Biochemist: How does a nanobody grip a mostly helical surface where acidic and basic side chains crowd around a few greasy ones? The target is a sigma-70 family RNA polymerase sigma factor from Candidatus Phytoplasma stylosanthis, possibly just one domain.

Target: MIKKAFLKKAKTRETEKLLTLFLKDKKNLKLRDKIIKNYEEFVWKMVHSFQYYPKVIEKQDLFQEGILGLPKVLHKYEDIRYSFLNYAIDIIKSNLRELIRKCHIP

Starting nanobody: QVQLVESGGGLVQPGGSLRLSCAASRSISSLSYVGWYRQAPGKERESVASHYGSSYIEYADSVKGRFTISRDNAKNTVYLQMNSLKPEDTAVYYCTTRGLFSRRRSWGQGTQVTVSS

Predicted structure:
Amino acid sequence: MIKKAFLKKAKTRETEKLLTLFLKDKKNLKLRDKIIKNYEEFVWKMVHSFQYYPKVIEKQDLFQEGILGLPKVLHKYEDIRYSFLNYAIDIIKSNLRELIRKCHIP
Amino acid sequence: QVQLVESGGGLVQPGGSLRLSCAASRSISSLSYVGWYRQAPGKERESVASHYGSSYIEYADSVKGRFTISRDNAKNTVYLQMNSLKPEDTAVYYCTTRGLFSRRRSWGQGTQVTVSS
Repeated sequence: MIKKAFLKKAKTRETEKLLTLFLKDKKNLKLRDKIIKNYEEFVWKMVHSFQYYPKVIEKQDLFQEGILGLPKVLHKYEDIRYSFLNYAIDIIKSNLRELIRKCHIP
Repeated sequence: QVQLVESGGGLVQPGGSLRLSCAASRSISSLSYVGWYRQAPGKERESVASHYGSSYIEYADSVKGRFTISRDNAKNTVYLQMNSLKPEDTAVYYCTTRGLFSRRRSWGQGTQVTVSS
């Protein structure tokens, strides 16, 4: 299971500090990108956990769709008392499943 | 839309080396995928080397140990160092990226690499 094995590798303590700062200043795109970078490993491992998907979809497309989901989650995230990672997992999975569902990319 | 320009291709003997460069027309986020593909005549385009975001790198099995992808974010440039070249490596090599907020990949025009025995 990717989630519990890699929470520490997402730099949880540093990332929680960054999230707290981000909630005070959501216009700070450098801070946003730093938070996203700290979750990059999690997205990468999630993509590599997929065994089968349509051949028209390449792994790099899945990676970028996973990363694309994080700005949306950060924009909506309001309360540090709730786990950002748990919320982000649902959004990332939804983005990946939507890409796979489309199976042919225009 | 970012424009990509490859350079560094040419004719080389087997066992030789080449270094390909890919200059981007504007800054590419360190979170973005960058990669190299190649296409030989009559074959499908295939991935050669991939740099996922800031840290994760993958190579095709056929080039692993011989090719190295790198990026220089200050120069907006991606490189492919190709060592121990074989005739099978003969192809047009394309640089590609997909930005953080883009659903379309950008591709260069390609640079020809010819390994002649």

Structural biologist: It has to match charge and shape together. All structures and binding outcomes here are computed, not measured. Numbering is sequential along each chain, and every mutation is in the binder.

Biochemist: What about tyrosine in place of Ser32, a CDR1 residue that grazes target Gln64?

Structural biologist: The variant is predicted to bind more weakly. It has no reliable pose, so I can only suspect that the ring is too bulky.

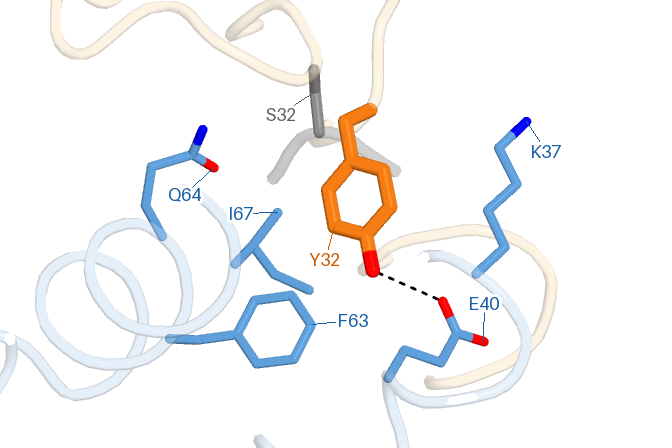
Tyrosine in place of Ser32 near target Glu40, Phe63 and Gln64, with the old side chain gray, the new one orange and target residues blue. Throughout, dashed lines are the polar contacts of just the one model drawn; only those that persist from model to model count as bonds in the text.

Biochemist: Take glycine in place of Ser54 with tyrosine in place of Arg98. In CDR2, Ser54 rests on target Lys37 and hydrogen-bonds to Glu40. In CDR3, Arg98 forms salt bridges with target Asp61 and Glu65 and contacts Gln64.

Structural biologist: Weaker binding is predicted, with no settled pose. A hydroxyl and a positive charge disappear together, and either could matter.

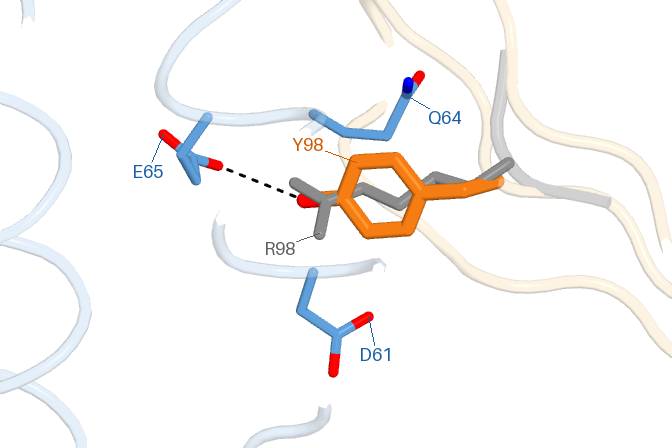
Tyrosine in place of Arg98, beside target Asp61, Gln64 and Glu65.

Biochemist: Arg105, in CDR3, forms salt bridges with target Glu58 and Asp61. What does proline in its place do?

Structural biologist: That variant is predicted to bind much more weakly and cannot be placed reliably. Proline removes the charge and constrains the backbone, and both may hurt.

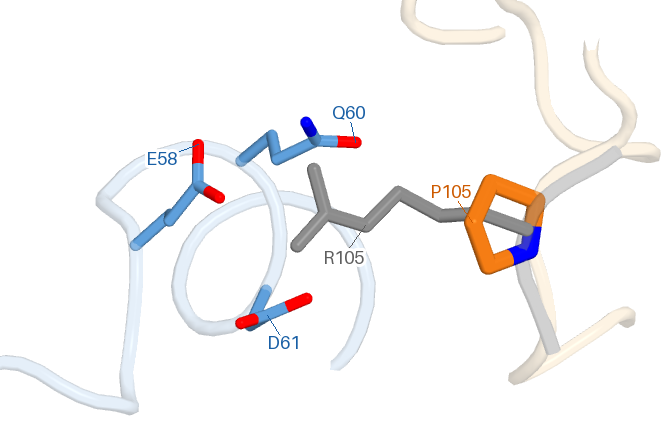
Proline in place of Arg105, near target Glu58, Gln60 and Asp61.

Biochemist: And serine in place of that same Arg105?

Structural biologist: It is predicted to bind more weakly, again without a clear pose. Serine lacks proline's constraint, which suggests that losing the long, positive side chain is itself costly.

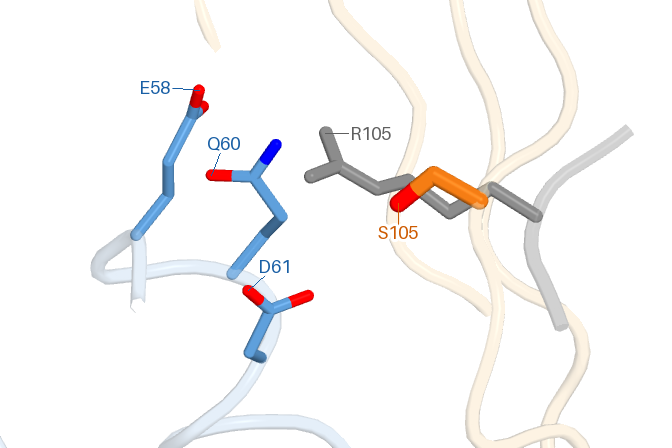
Serine in place of Arg105, near target Glu58, Gln60 and Asp61.

Biochemist: Suppose tryptophan in place of Arg105 comes with arginine in place of Gly53, a CDR2 residue that skims target Glu40 and Phe63.

Structural biologist: Predicted binding is far weaker, and the pose is uncertain. Tryptophan cannot form salt bridges and Arg53 might crowd its neighbors, but their effects are inseparable.

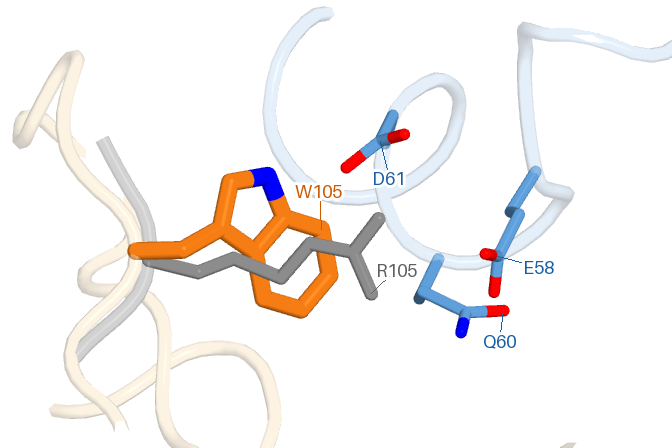
Tryptophan in place of Arg105, overlaid on the earlier design's pose near target Glu58 and Asp61.

Biochemist: Phe101, in CDR3, lies against target Arg32, Leu68 and Pro71. How does leucine in its place fare?

Structural biologist: It is predicted to bind more tightly and becomes the best design so far. Leu101 keeps only the Pro71 contact, and binder Leu100 shifts from target Ile67 to Pro71. Binder Tyr33 and Tyr52 lose packing on target Gln64 and Lys59, respectively. Leucine may let the loop settle better, though the contacts don't explain the gain.

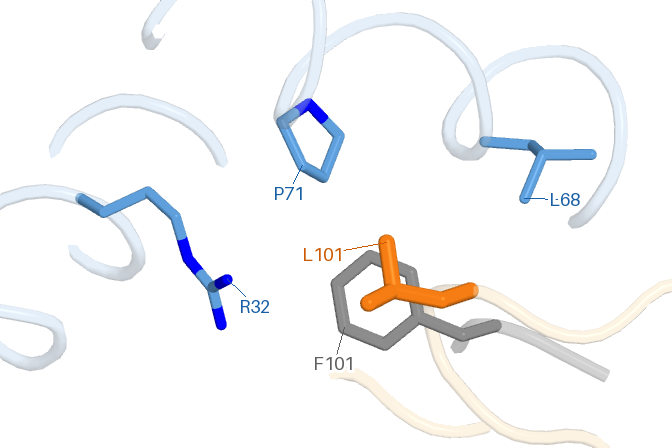
Leucine in place of Phe101, beside target Arg32, Leu68 and Pro71.

Biochemist: Keeping Leu101, consider proline in place of Ser55, which brushes target Glu40 from CDR2, plus histidine in place of the salt-bridging Arg105.

Structural biologist: The pair is predicted to bind much more weakly, with no dependable pose. Histidine is short and mostly neutral, probably a poor partner for the acids, although proline could also distort CDR2.

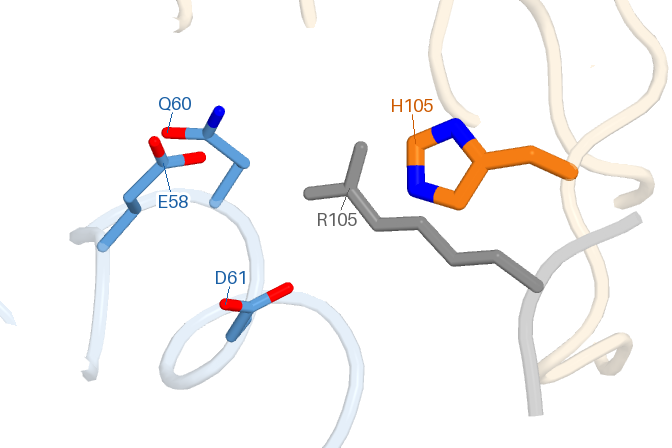
Histidine in place of Arg105, near target Glu58, Gln60 and Asp61.

Biochemist: What about methionine in place of Leu101, which touches target Pro71, with arginine in place of Ser102, which just reaches target Leu68?

Structural biologist: Far weaker binding is expected, and no convincing pose emerges. Either a more flexible side chain or an added charge could unsettle CDR3.

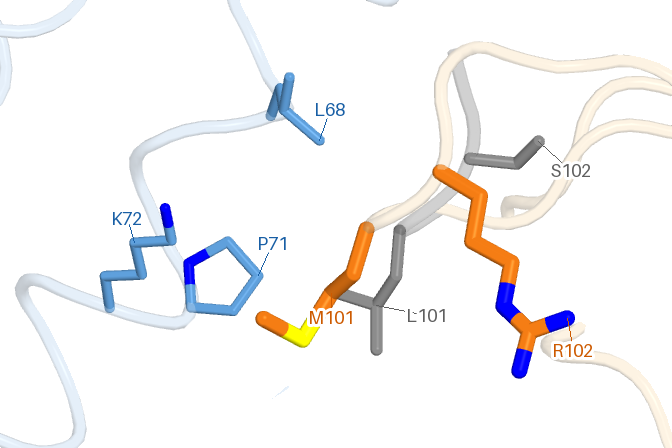
Methionine in place of Leu101 and arginine in place of Ser102, near target Leu68, Pro71 and Lys72.

Biochemist: In CDR2, take glutamine in place of Ser54 and lysine in place of Tyr56. The serine contacts target Lys37 and Glu40, while the tyrosine lies on Glu40, Glu41 and Trp44.

Structural biologist: This variant is predicted to bind about as tightly as the best design so far, and is not kept. Gln54 retains the Glu40 hydrogen bonds and adds one to the backbone of target Asp33, while Lys56 packs only on Trp44. Binder Ser30 and Ser55 gain hydrogen bonds, but CDR3 loses packing on target Leu68 and Pro71. Gains and losses may cancel.

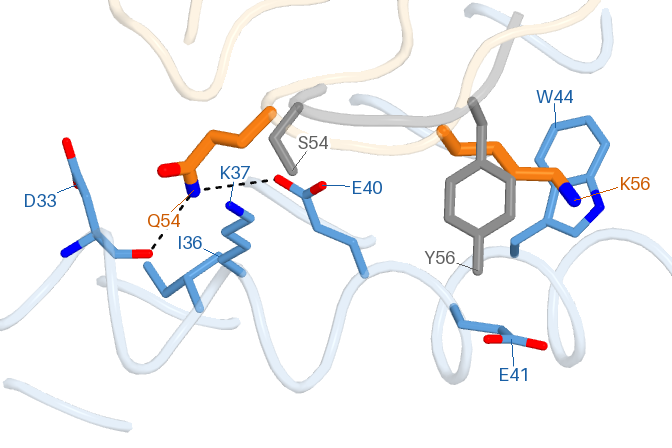
Glutamine in place of Ser54 and lysine in place of Tyr56, near target Asp33, Glu40 and Trp44.

Biochemist: Leu100 rests on target Pro71. What happens with arginine in its place?

Structural biologist: It is predicted to bind far more weakly. The pose is unresolved, but a charge plausibly fits badly among the target's nearby nonpolar side chains.

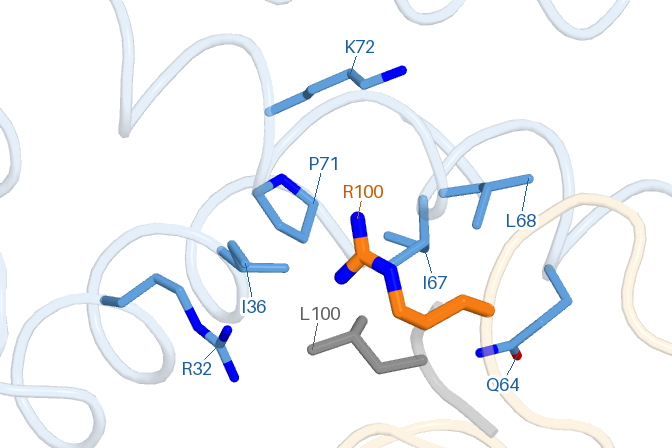
Arginine in place of Leu100, overlaid on the earlier design's pose near target Ile67, Leu68 and Pro71.

Biochemist: Now methionine in place of Val34, a CDR1 residue with no steady target contact, and phenylalanine in place of Leu101, against target Pro71.

Structural biologist: Much weaker binding is predicted, with no trustworthy pose. The starting design had Phe101 and did hold a pose, so Met34 may add a cost, perhaps through the nanobody's internal packing.

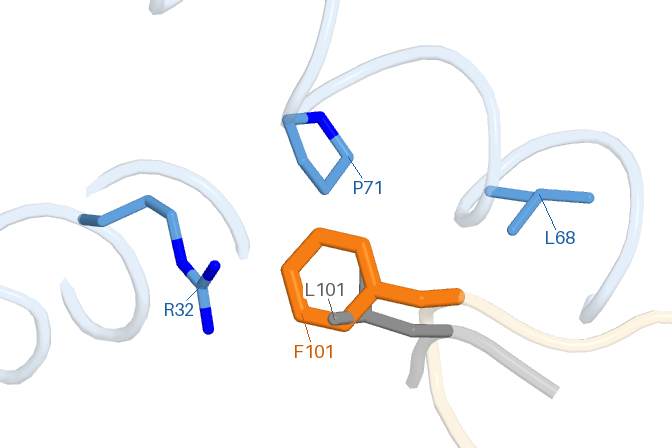
Phenylalanine in place of Leu101, near target Arg32, Leu68 and Pro71.

Biochemist: What of histidine in place of Tyr56, on target Glu40, Glu41 and Trp44, with glutamine in place of Arg105, at the acidic patch?

Structural biologist: The variant is predicted to bind much more weakly, and its placement is unclear. Losing the salt bridges would fit the other Arg105 results, but His56 may contribute.

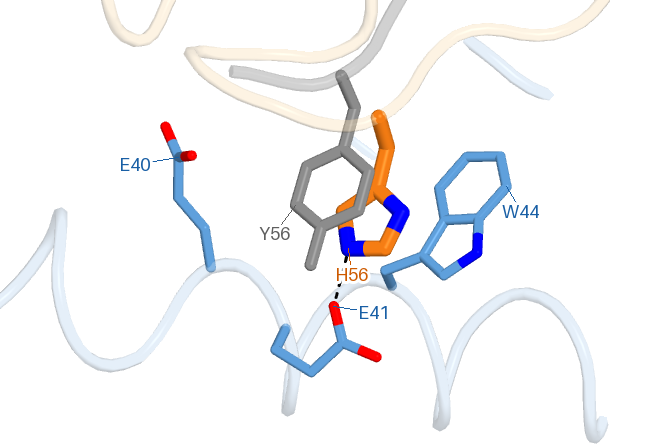
Histidine in place of Tyr56, near target Glu40, Glu41 and Trp44.

Biochemist: And tyrosine in place of Leu101, at the contact with target Pro71?

Structural biologist: Binding is predicted to be weaker. Tyr101 hydrogen-bonds to target Arg32 and packs on Leu68 and Pro71, yet binder Leu100 loses Pro71. A ring here may displace its neighbor.

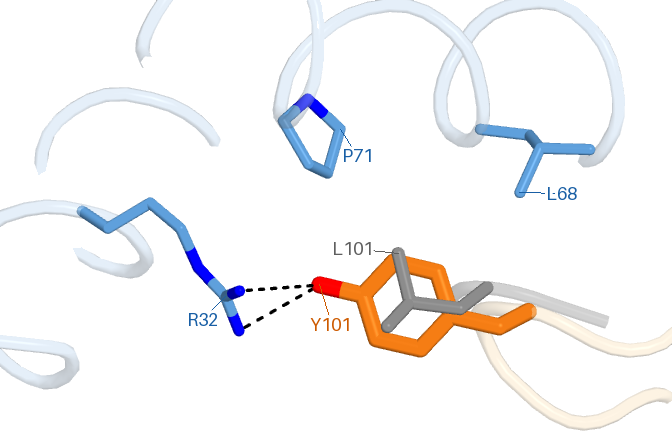
Tyrosine in place of Leu101, beside target Arg32, Leu68 and Pro71.

Biochemist: The binder's own Glu58, in CDR2, packs on target Trp44, hydrogen-bonds to His48 and forms a salt bridge with Lys59. What about histidine in its place?

Structural biologist: That is predicted to bind far more weakly. His58 merely grazes target Gln60, and binder Tyr37 loses its hold on the target's Glu58. The carboxylate probably anchors this edge of the interface.

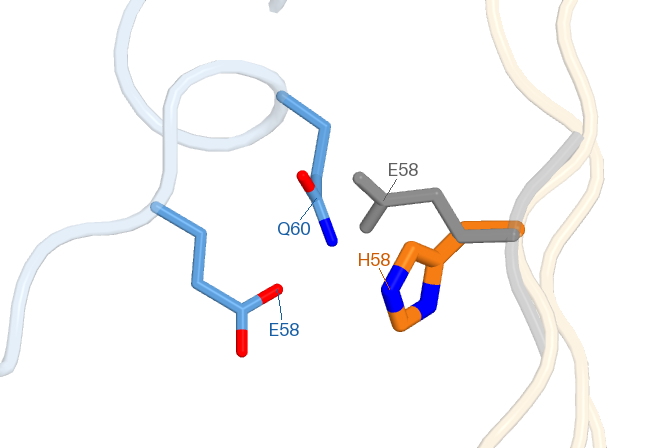
Histidine in place of binder Glu58, with the old binder overlaid on the new pose near target Glu58 and Gln60.

Biochemist: How about valine in place of Leu101, next to target Pro71?

Structural biologist: Predicted binding is much weaker, with no firm pose. Valine is shorter and branches nearer the backbone, so it may not reach.

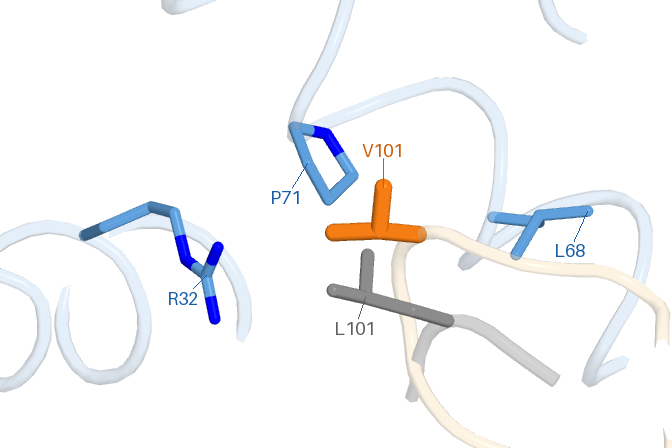
Valine in place of Leu101, near target Arg32, Leu68 and Pro71.

Biochemist: And isoleucine in place of that Leu101?

Structural biologist: It is predicted to bind more weakly. Ile101 only brushes target Leu68, and neither it nor binder Leu100 packs on Pro71. The size matches leucine, so branching seems to matter.

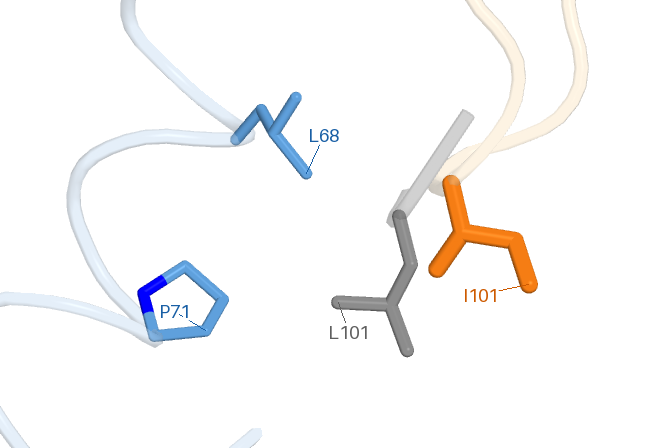
Isoleucine in place of Leu101, near target Leu68 and Pro71.

Biochemist: Gly99, in CDR3, now lightly touches target Gln64. What does arginine in its place do?

Structural biologist: Far weaker binding is predicted, without a credible pose. No contact explains it, though extra charge in an arginine-rich loop might.

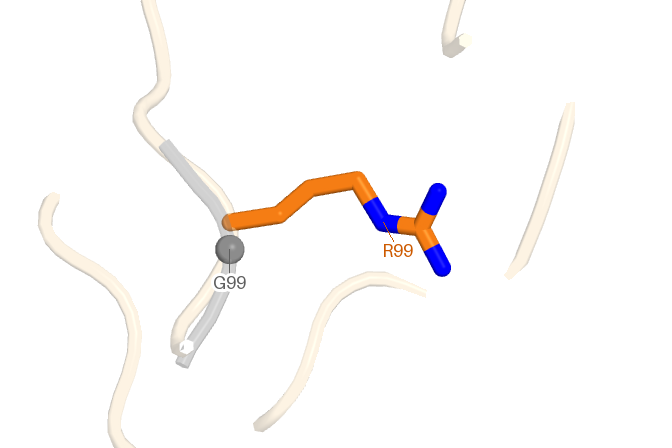
Arginine in place of Gly99, with no target residue close enough to draw.

Biochemist: Take leucine in place of that Gly99, plus serine in place of Leu31, which packs from CDR1 on target Asp33, Ile36 and Lys37.

Structural biologist: This variant is predicted to bind more tightly and becomes the best design so far. Ser31 hydrogen-bonds to target Glu40, while Leu99 hardly touches Gln64. Binder Tyr52 regains target Lys59, and Ser54 stops packing on Lys37. A hydroxyl may suit this charged patch and leucine may steady CDR3, but neither can be credited alone.

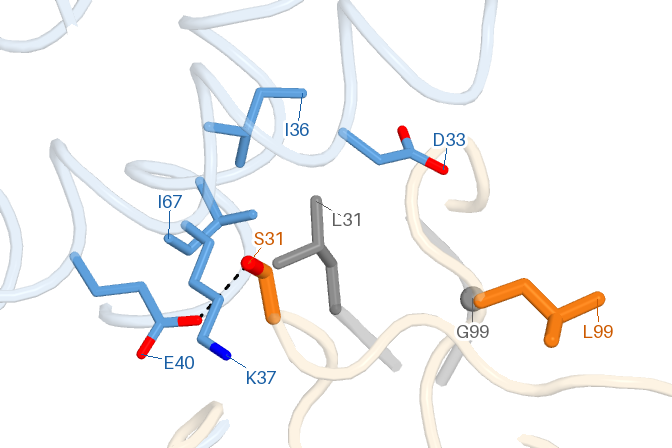
Serine in place of Leu31 and leucine in place of Gly99, near target Asp33, Ile36, Lys37 and Glu40.

Biochemist: With those kept, Leu100 only skims target residues, including Ile36, Ile67 and Leu68. How does arginine in its place fare here?

Structural biologist: It is predicted to bind much more weakly. Arg100 forms a salt bridge with target Glu40, hydrogen-bonds to the Asp33 backbone and packs on Ile36 and Lys37. However, binder Ser31 loses packing on Glu40, and binder Tyr33 and Ser47 lose hydrogen bonds to target Gln64 and Gln60, respectively. The new bridge may cost more in rearrangement than it returns.

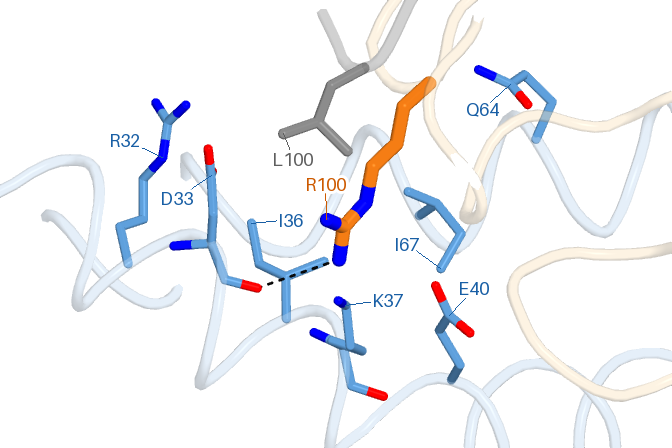
Arginine in place of Leu100, near target Asp33, Ile36, Lys37 and Glu40.

Biochemist: Which design is best overall?

Structural biologist: The one carrying Ser31, Leu99 and Leu101. It is predicted to bind much more tightly than the start, with moderate confidence in its interface.

Final nanobody: QVQLVESGGGLVQPGGSLRLSCAASRSISSSSYVGWYRQAPGKERESVASHYGSSYIEYADSVKGRFTISRDNAKNTVYLQMNSLKPEDTAVYYCTTRLLLSRRRSWGQGTQVTVSS

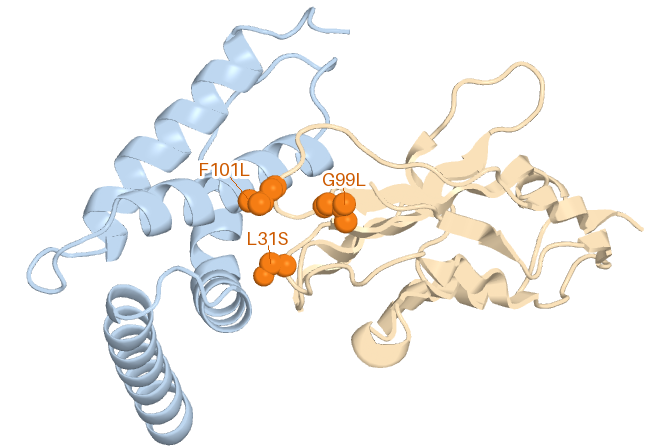
The final complex, with the target pale blue, the binder pale orange and the mutated side chains as orange spheres.

Biochemist: So what does this target want?

Structural biologist: The predictions favor matched charges: binder Arg105 against target Glu58 and Asp61, and binder Glu58 against target Lys59. Binder Arg98 and Arg103 also meet the acidic patch, though neither was changed alone. Binder Ser31 and Ser54 offer hydrogen bonds to target Glu40, while Tyr52 and Tyr56 cover target Trp44, with some apparent latitude at 54 and 56. Near target Leu68 and Pro71, leucine at 101 is favored over aromatic or beta-branched side chains. The predictions argue against tyrosine at 32, arginine at 99 or 100, and giving up the binder's charges at 58 or 105.